Tuning a minibinder against an actinomycete AAA domain-containing protein

The surface this binder covers on its target, an AAA domain-containing protein from Actinomycetes, takes in a strand, two helical stretches and nearby loops. It offers aliphatic side chains and exposed backbone groups, bordered by charged residues.

The target sequence: MGIVLVTGCSGSGKTSVAAELTRRGLVAVDADTALAMWLDRDGRPVELPDDTTFEWLSEHDWSWDLSLLDELAARPGTLYVCGNAGNVGKAWPRFDRAYLLVIDEATMLSRLDYPHRDHDFGRSPGQRAWLRDWRPRYQAEVAGLGAIPVDATQALNTVVDEITEQDQR

The starting binder, 86 residues long: MSEEEEEEILNTQVILRLNKSKNQFEIFLISESKSKHVTFDLSEEELKEIKKEMKGPKLISFQYKDLEEEGGDLIKKYVKKAIKEL

Here is the predicted structure of the unmutated complex.
Amino acid sequence: MGIVLVTGCSGSGKTSVAAELTRRGLVAVDADTALAMWLDRDGRPVELPDDTTFEWLSEHDWSWDLSLLDELAARPGTLYVCGNAGNVGKAWPRFDRAYLLVIDEATMLSRLDYPHRDHDFGRSPGQRAWLRDWRPRYQAEVAGLGAIPVDATQALNTVVDEITEQDQR
Amino acid sequence: MSEEEEEEILNTQVILRLNKSKNQFEIFLISESKSKHVTFDLSEEELKEIKKEMKGPKLISFQYKDLEEEGGDLIKKYVKKAIKEL
Repeated sequence: MGIVLVTGCSGSGKTSVAAELTRRGLVAVDADTALAMWLDRDGRPVELPDDTTFEWLSEHDWSWDLSLLDELAARPGTLYVCGNAGNVGKAWPRFDRAYLLVIDEATMLSRLDYPHRDHDFGRSPGQRAWLRDWRPRYQAEVAGLGAIPVDATQALNTVVDEITEQDQR
Repeated sequence: MSEEEEEEILNTQVILRLNKSKNQFEIFLISESKSKHVTFDLSEEELKEIKKEMKGPKLISFQYKDLEEEGGDLIKKYVKKAIKEL
């Protein structure tokens, strides 16, 4: 299966992109919910605590299951993986194409306050502080790996049109 | 249903997550041509039993054809319901 990564920080619209790809009849997955989990320093899965602090987040890894990505990549067809992870560099060879949904800090913070988000991460002060620190680092890392930037402040249809232009027909 | 559609169902990747904050069982299905996210509300009794079947906060994944070997009773029940949505 050819894997197309659609990545970006919280608030960049990854979940909406996954939903629109599915509406267009393409195969997409919300990888933040399906493929990723928090790991401790020993690589063991842990639950996100109810009272999440900046320090806790700095001491744990948000990671994709790379063995599952390998299993999905070995299957026929094309899969859009919509999500982010701290192990994106290790995962990188698995992606046939990658897009970075680019937003600024103000847009991220505004979208984290939406009342009907698909994910609740980023509502606490510790989570917001961590996301403000992580966004520029993550965007720089992914851009450095060679992801194609997409302005995520555009209308959803325009964003998805750019992502799917090469997969049409 | 064609034989090709039956083969695609058997080879569907099944990914299991337990959402403890909402007492929900989440099932992700990924096949060659389709994907689906199906969510089930759990009773307190079912939540306790599924926690045992899941064996902790790990991601569980297998192909649908292996369900009888991979799943406990509640996992089999809900995955069989979920596959009908695909």

All structures and outcomes here are computed rather than measured, so real binding may differ. Each candidate makes one swap in the running best, initially the starting binder.

Candidate 1. K34Y replaces a binder loop lysine that only grazes the target's V27. What this swap produces in the prediction is much weaker binding. The variant has no reliable docked position, so there are no new contacts to read. A rigid aromatic ring may fit poorly where a flexible lysine sat, but the original light contact hardly explains the loss. The starting binder stays.

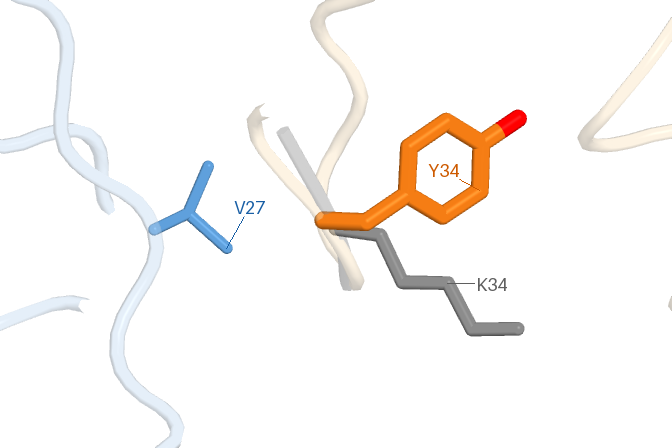
K34Y near target V27, with the variant laid onto the earlier pose, the old side chain gray, the new one orange and target residues blue. The close-ups each come from a single predicted structure, whose polar contacts are dashed; the text goes by what most predictions agree on, which may be fewer bonds.

Candidate 2. Q63D changes a glutamine on the binder's fourth strand that brushes target R75. The predicted effect on affinity is strongly detrimental. Again the model cannot place the binder with confidence. An acid near an arginine looks attractive, but aspartate is short and a poor strand former, which might outweigh any attraction. We drop it.

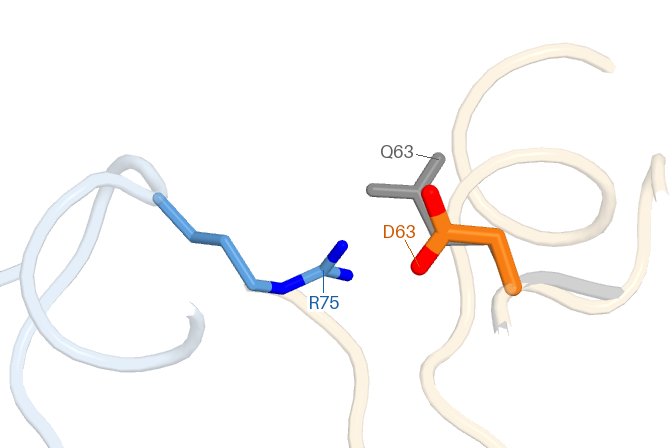
Q63D near target R75, with the variant laid onto the earlier pose.

Candidate 3. S35Q lengthens a serine on the binder's third strand that hydrogen-bonds to the backbone of target A28. Grafting it onto the running best greatly loosens the modelled grip. No convincing complex emerges. A serine reaching the target's backbone implies a close approach, probably too close for glutamine, and the serine stays.

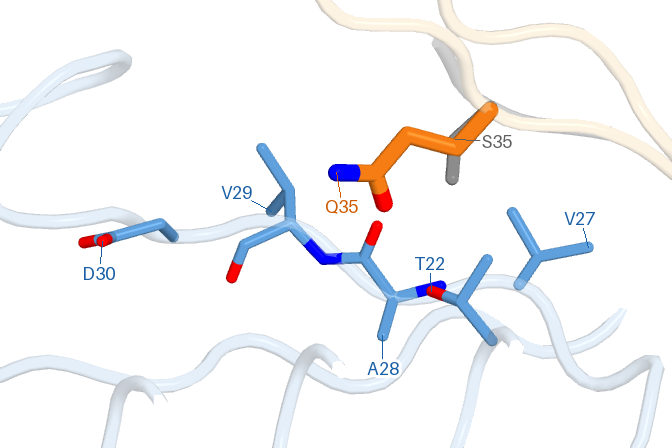
S35Q laid onto the earlier pose, beside target T22 and V27 through D30.

Candidate 4. F28S removes a ring from the binder's second strand that packs against target T33 and A34. The substitution greatly enhances predicted affinity. Serine makes only glancing contact with that pair, but the surroundings adjust: binder I15 now packs on A34, H37 on T33 and K58 on the target's P45, while binder L59 leaves L68. The ring seems to have acted as a wedge, keeping its neighbours from settling onto the target. This becomes the running best.

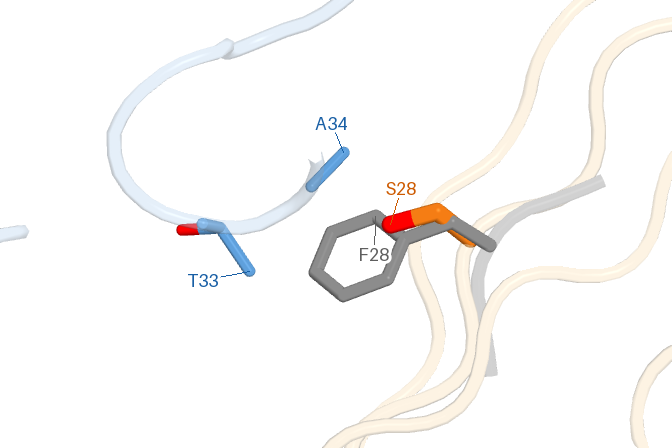
F28S beside target T33 and A34.

Candidate 5. R17V shortens an arginine on the binder's first strand that packs on target T33 and hydrogen-bonds to the backbone of T33 and A36. When you put valine here, predicted affinity falls. It only skims T33 and A34, and binder K20, K58 and L59 lose packing on target E47, P45 and A34, respectively. Valine suits a strand, but it lacks the reach and the donors to engage backbone carbonyls, which is the likely cost. Arginine stays.

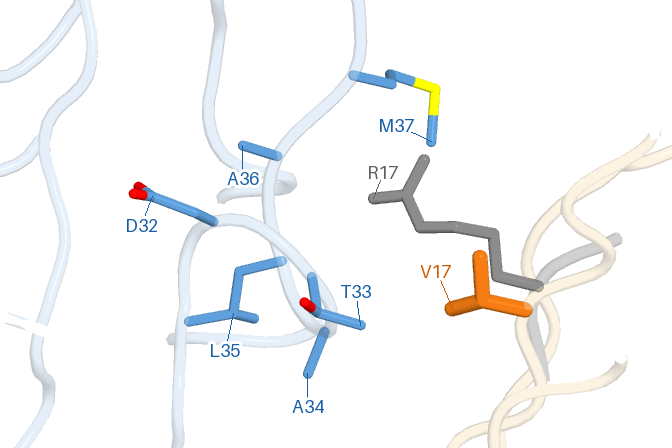
R17V beside target residues D32 through M37.

Candidate 6. Q13L swaps a glutamine on the binder's first strand that hydrogen-bonds to target E71 and packs on L72. For this variant, computed affinity rises relative to the running best. Leucine gives up the hydrogen bond and keeps the packing on L72. Presumably a nonpolar partner for that helix leucine is worth more than a polar link that competes with water. The running best now carries F28S and Q13L.

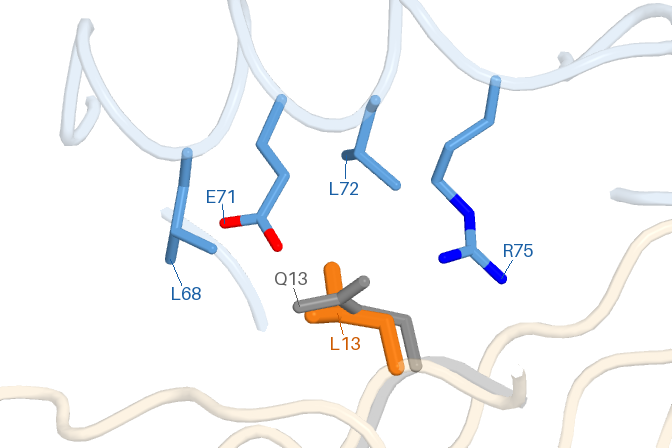
Q13L beside target L68, E71, L72 and R75.

Candidate 7. S33T adds a methyl group to a binder loop serine lying lightly against target V27. What it produces is essentially unaltered predicted binding. Threonine brushes G25 as well as V27, but neither touch appears substantial enough to matter. The swap is not carried forward.

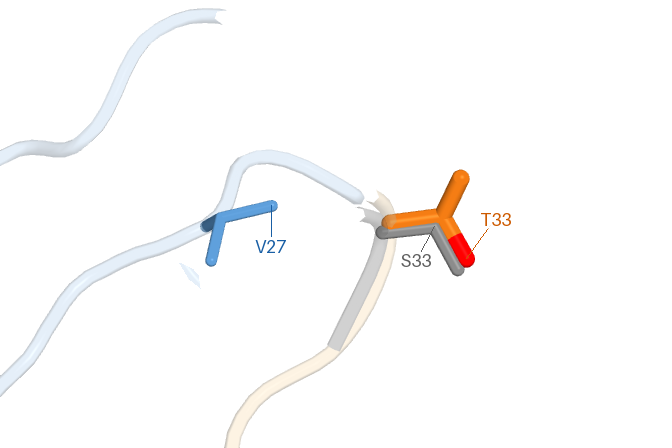
S33T beside target V27.

Candidate 8. P57S replaces a binder loop proline that packs on the target's P45. The expected effect on affinity is detrimental. Serine finds no lasting contact, and binder R17 loses a hydrogen bond it had been making to the backbone of target D32. Binder K58 gains packing and a salt bridge with target E47, without making up the difference. Proline probably supplies loop stiffness as well as a nonpolar surface, and we keep it.

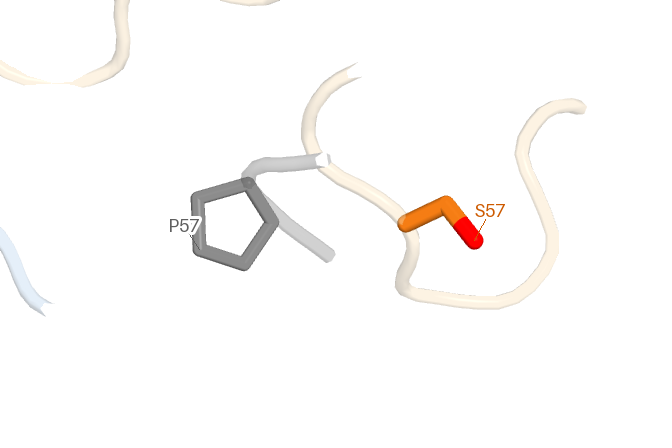
P57S, with the old binder laid onto the new pose and no target residue near enough to draw.

Candidate 9. R17V returns, now with L13 in place and the arginine packing on target T33 and bonding to the backbone of D32, T33 and A36. Grafting it onto this running best sharply loosens the predicted grip. Valine again just grazes T33 and A34, while binder P57 comes off target P45 and binder K58 forms a salt bridge with E47. The penalty is larger than before, plausibly because the arginine now has a more extensive network to lose. The swap is set aside.

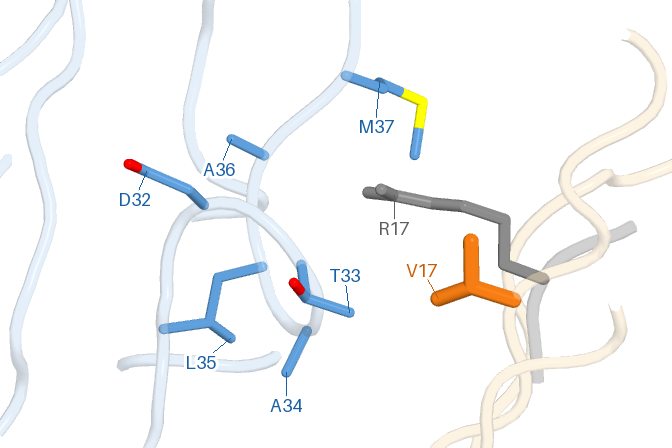
R17V in the L13 background, beside target D32 through M37.

Candidate 10. S28F restores the original ring where the binder's serine lightly touches target T33 and A34. The substitution greatly reduces modelled affinity. Phenylalanine packs on both residues again, and binder I15 loses its contact with A34. This mirrors candidate 4 and supports the wedge interpretation: a side chain can pack well locally yet hinder the wider fit. Serine stays.

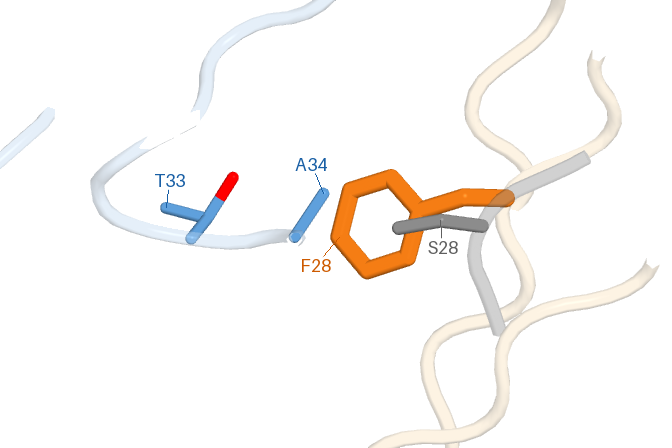
S28F beside target T33 and A34.

Candidate 11. T12R changes a binder loop threonine in marginal contact with target R75. When you put arginine here, predicted affinity falls steeply. The contact with R75 remains marginal, while binder E26 gains packing on target T33 and binder P57 loses P45. Repulsion between the two arginines could be shifting the binder, though so light a touch leaves the cause uncertain. We keep threonine.

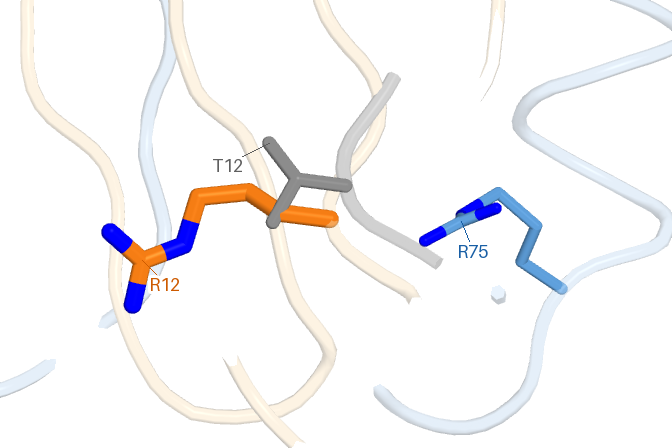
T12R beside target R75.

Candidate 12. N11W replaces an asparagine on the binder's first helix that makes a backbone hydrogen bond to target R75. For this variant, expected affinity drops far below the running best. Tryptophan holds no persistent contact, and binder I30 and P57 lose their packing on target L72 and P45. New contacts from binder E26 to T33 and K58 to E47 do not compensate. The bulky ring likely disturbs how the binder seats, and it is not kept.

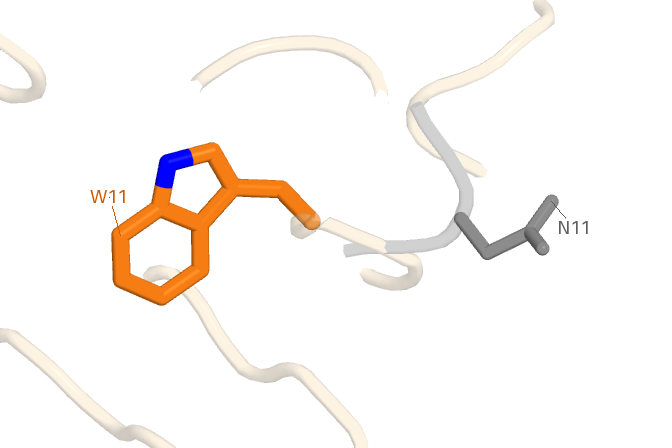
N11W, with the old binder laid onto the new pose and no target residue within drawing range.

Candidate 13. L59A trims a binder loop leucine that packs on target A34, L35 and M37. What the swap produces is weaker computed binding. Alanine keeps no stable contact with the target. Binder I15 also loses A34, and binder R17 picks up packing there while losing its bond to D32. This nonpolar patch apparently needs a side chain long enough to cover it, so leucine stays.

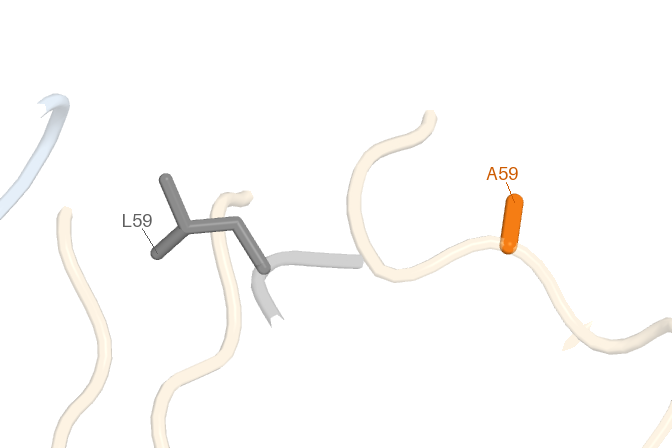
L59A, with the old binder laid onto the new pose and no target residue close enough to show.

Candidate 14. K20D reverses the charge of a binder loop lysine that packs on target E47 and makes a backbone hydrogen bond to it. The effect on affinity is predicted to be negligible. Aspartate puts like charges close together, and the binder's R17 bond to D32 and P57 packing on P45 both go. Binder K58 forms a salt bridge with E47, which may offset these changes. Evidently losing either contact need not be costly in itself. The running best is unchanged.

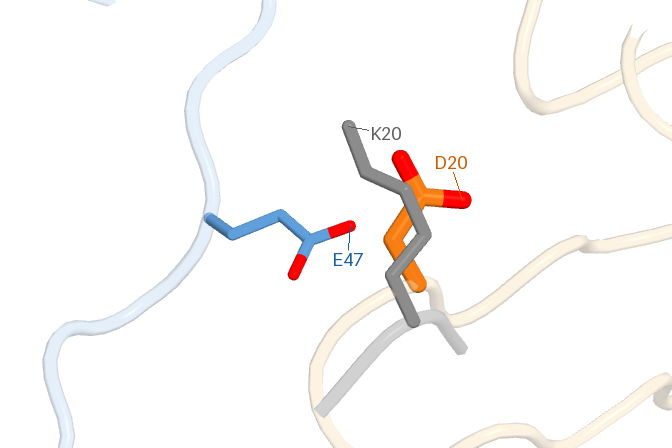
K20D beside target E47.

Candidate 15. S21A removes the hydroxyl from a binder loop serine that skims target E47 and D50. Grafting it onto the running best leaves the modelled grip about the same. Alanine makes no consistent contact, while binder P57 gains packing on E47. The hydroxyl seems to contribute little, and the swap is not adopted.

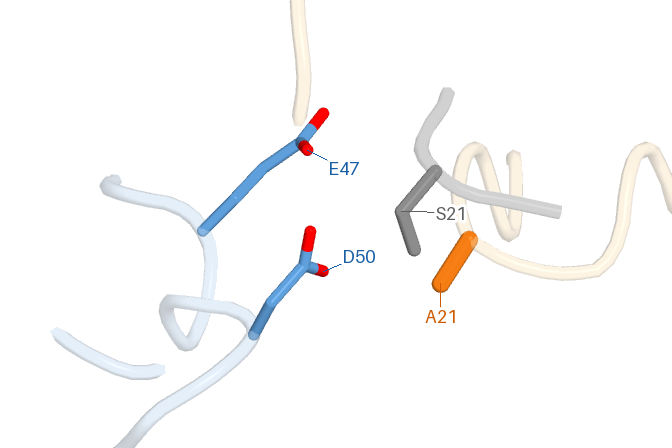
S21A near target E47 and D50.

Candidate 16. S35E puts an acid in place of the binder serine bonded to the backbone of target A28. The substitution severely reduces predicted affinity. The model finds no dependable binding arrangement. Since neutral glutamine also fared badly, length is a likelier shared cause than charge, along with loss of the hydroxyl. Serine remains.

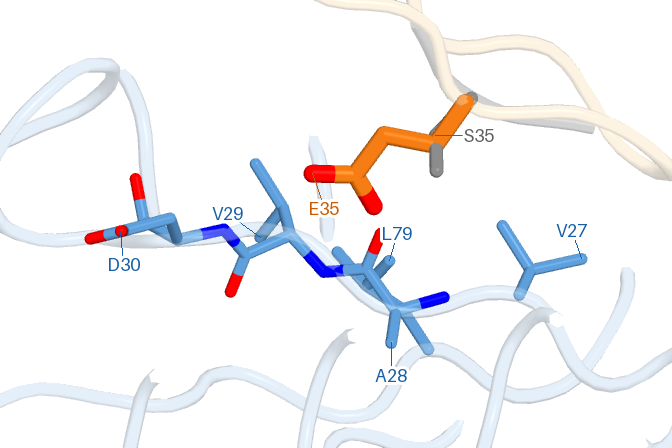
S35E laid onto the earlier pose, beside target V27 through D30 and L79.

Candidate 17. N11S shrinks the binder asparagine whose backbone bonds to target R75. When you put serine here, predicted affinity holds. The hydrogen bond survives, as suits an interaction made through the main chain. Set beside tryptophan, this suggests that the position accepts small polar residues but not great bulk. With no clear gain, asparagine stays.

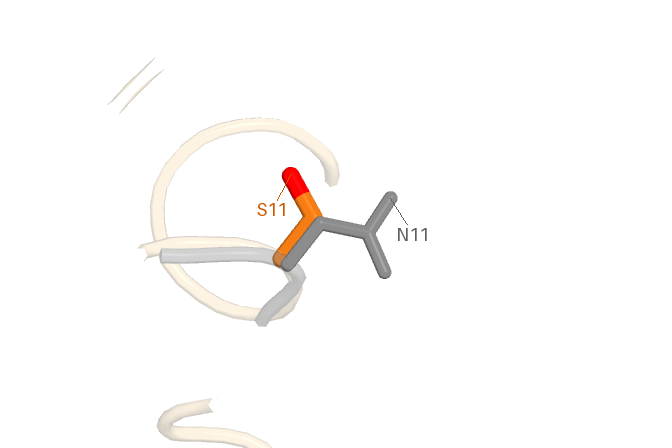
N11S, with no target residue near enough to be drawn.

The best design overall is candidate 6, carrying F28S and Q13L. Its interface is modelled with confidence, and it is predicted to bind much more tightly than the starting binder.

Its sequence: MSEEEEEEILNTLVILRLNKSKNQFEISLISESKSKHVTFDLSEEELKEIKKEMKGPKLISFQYKDLEEEGGDLIKKYVKKAIKEL

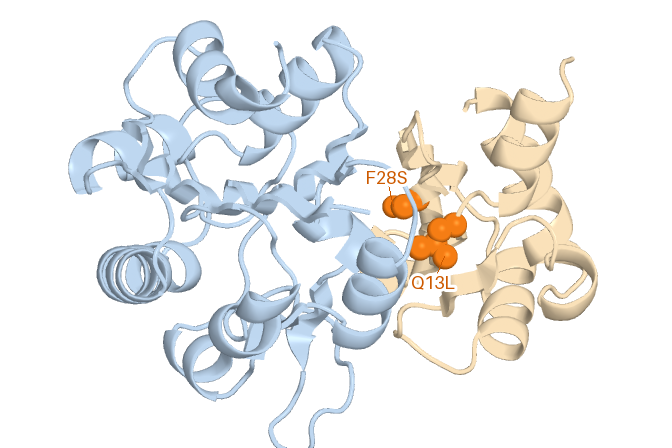
The final complex, with the target pale blue, the binder pale orange and the side chains that differ from the start as orange spheres.

For this target, the predictions favor a binder that pairs hydrogen bonds to exposed backbone with close aliphatic packing. Binder R17 supplies a long donor for the backbone of target D32, T33 and A36, and binder S35 a short hydroxyl for that of A28. On the nonpolar side, they favor leucine at binder position 13 against target L72, leucine at 59 over A34, L35 and M37, and proline at 57 by P45. Binder I15 and I30, never varied, complete the packing on A34, L68, V29 and L72.

The predictions also favor a small residue at binder position 28, apparently to let its neighbours close in, and a small polar one at 11. Positions 20, 21 and 33 tolerate the swaps tried. They argue against rings at 11, 28 and 34, longer side chains at 35, and shortening 17 or 59. Near target R75, neither arginine at binder position 12 nor aspartate at 63 is favored, so a light contact is no guarantee that a position is free to change.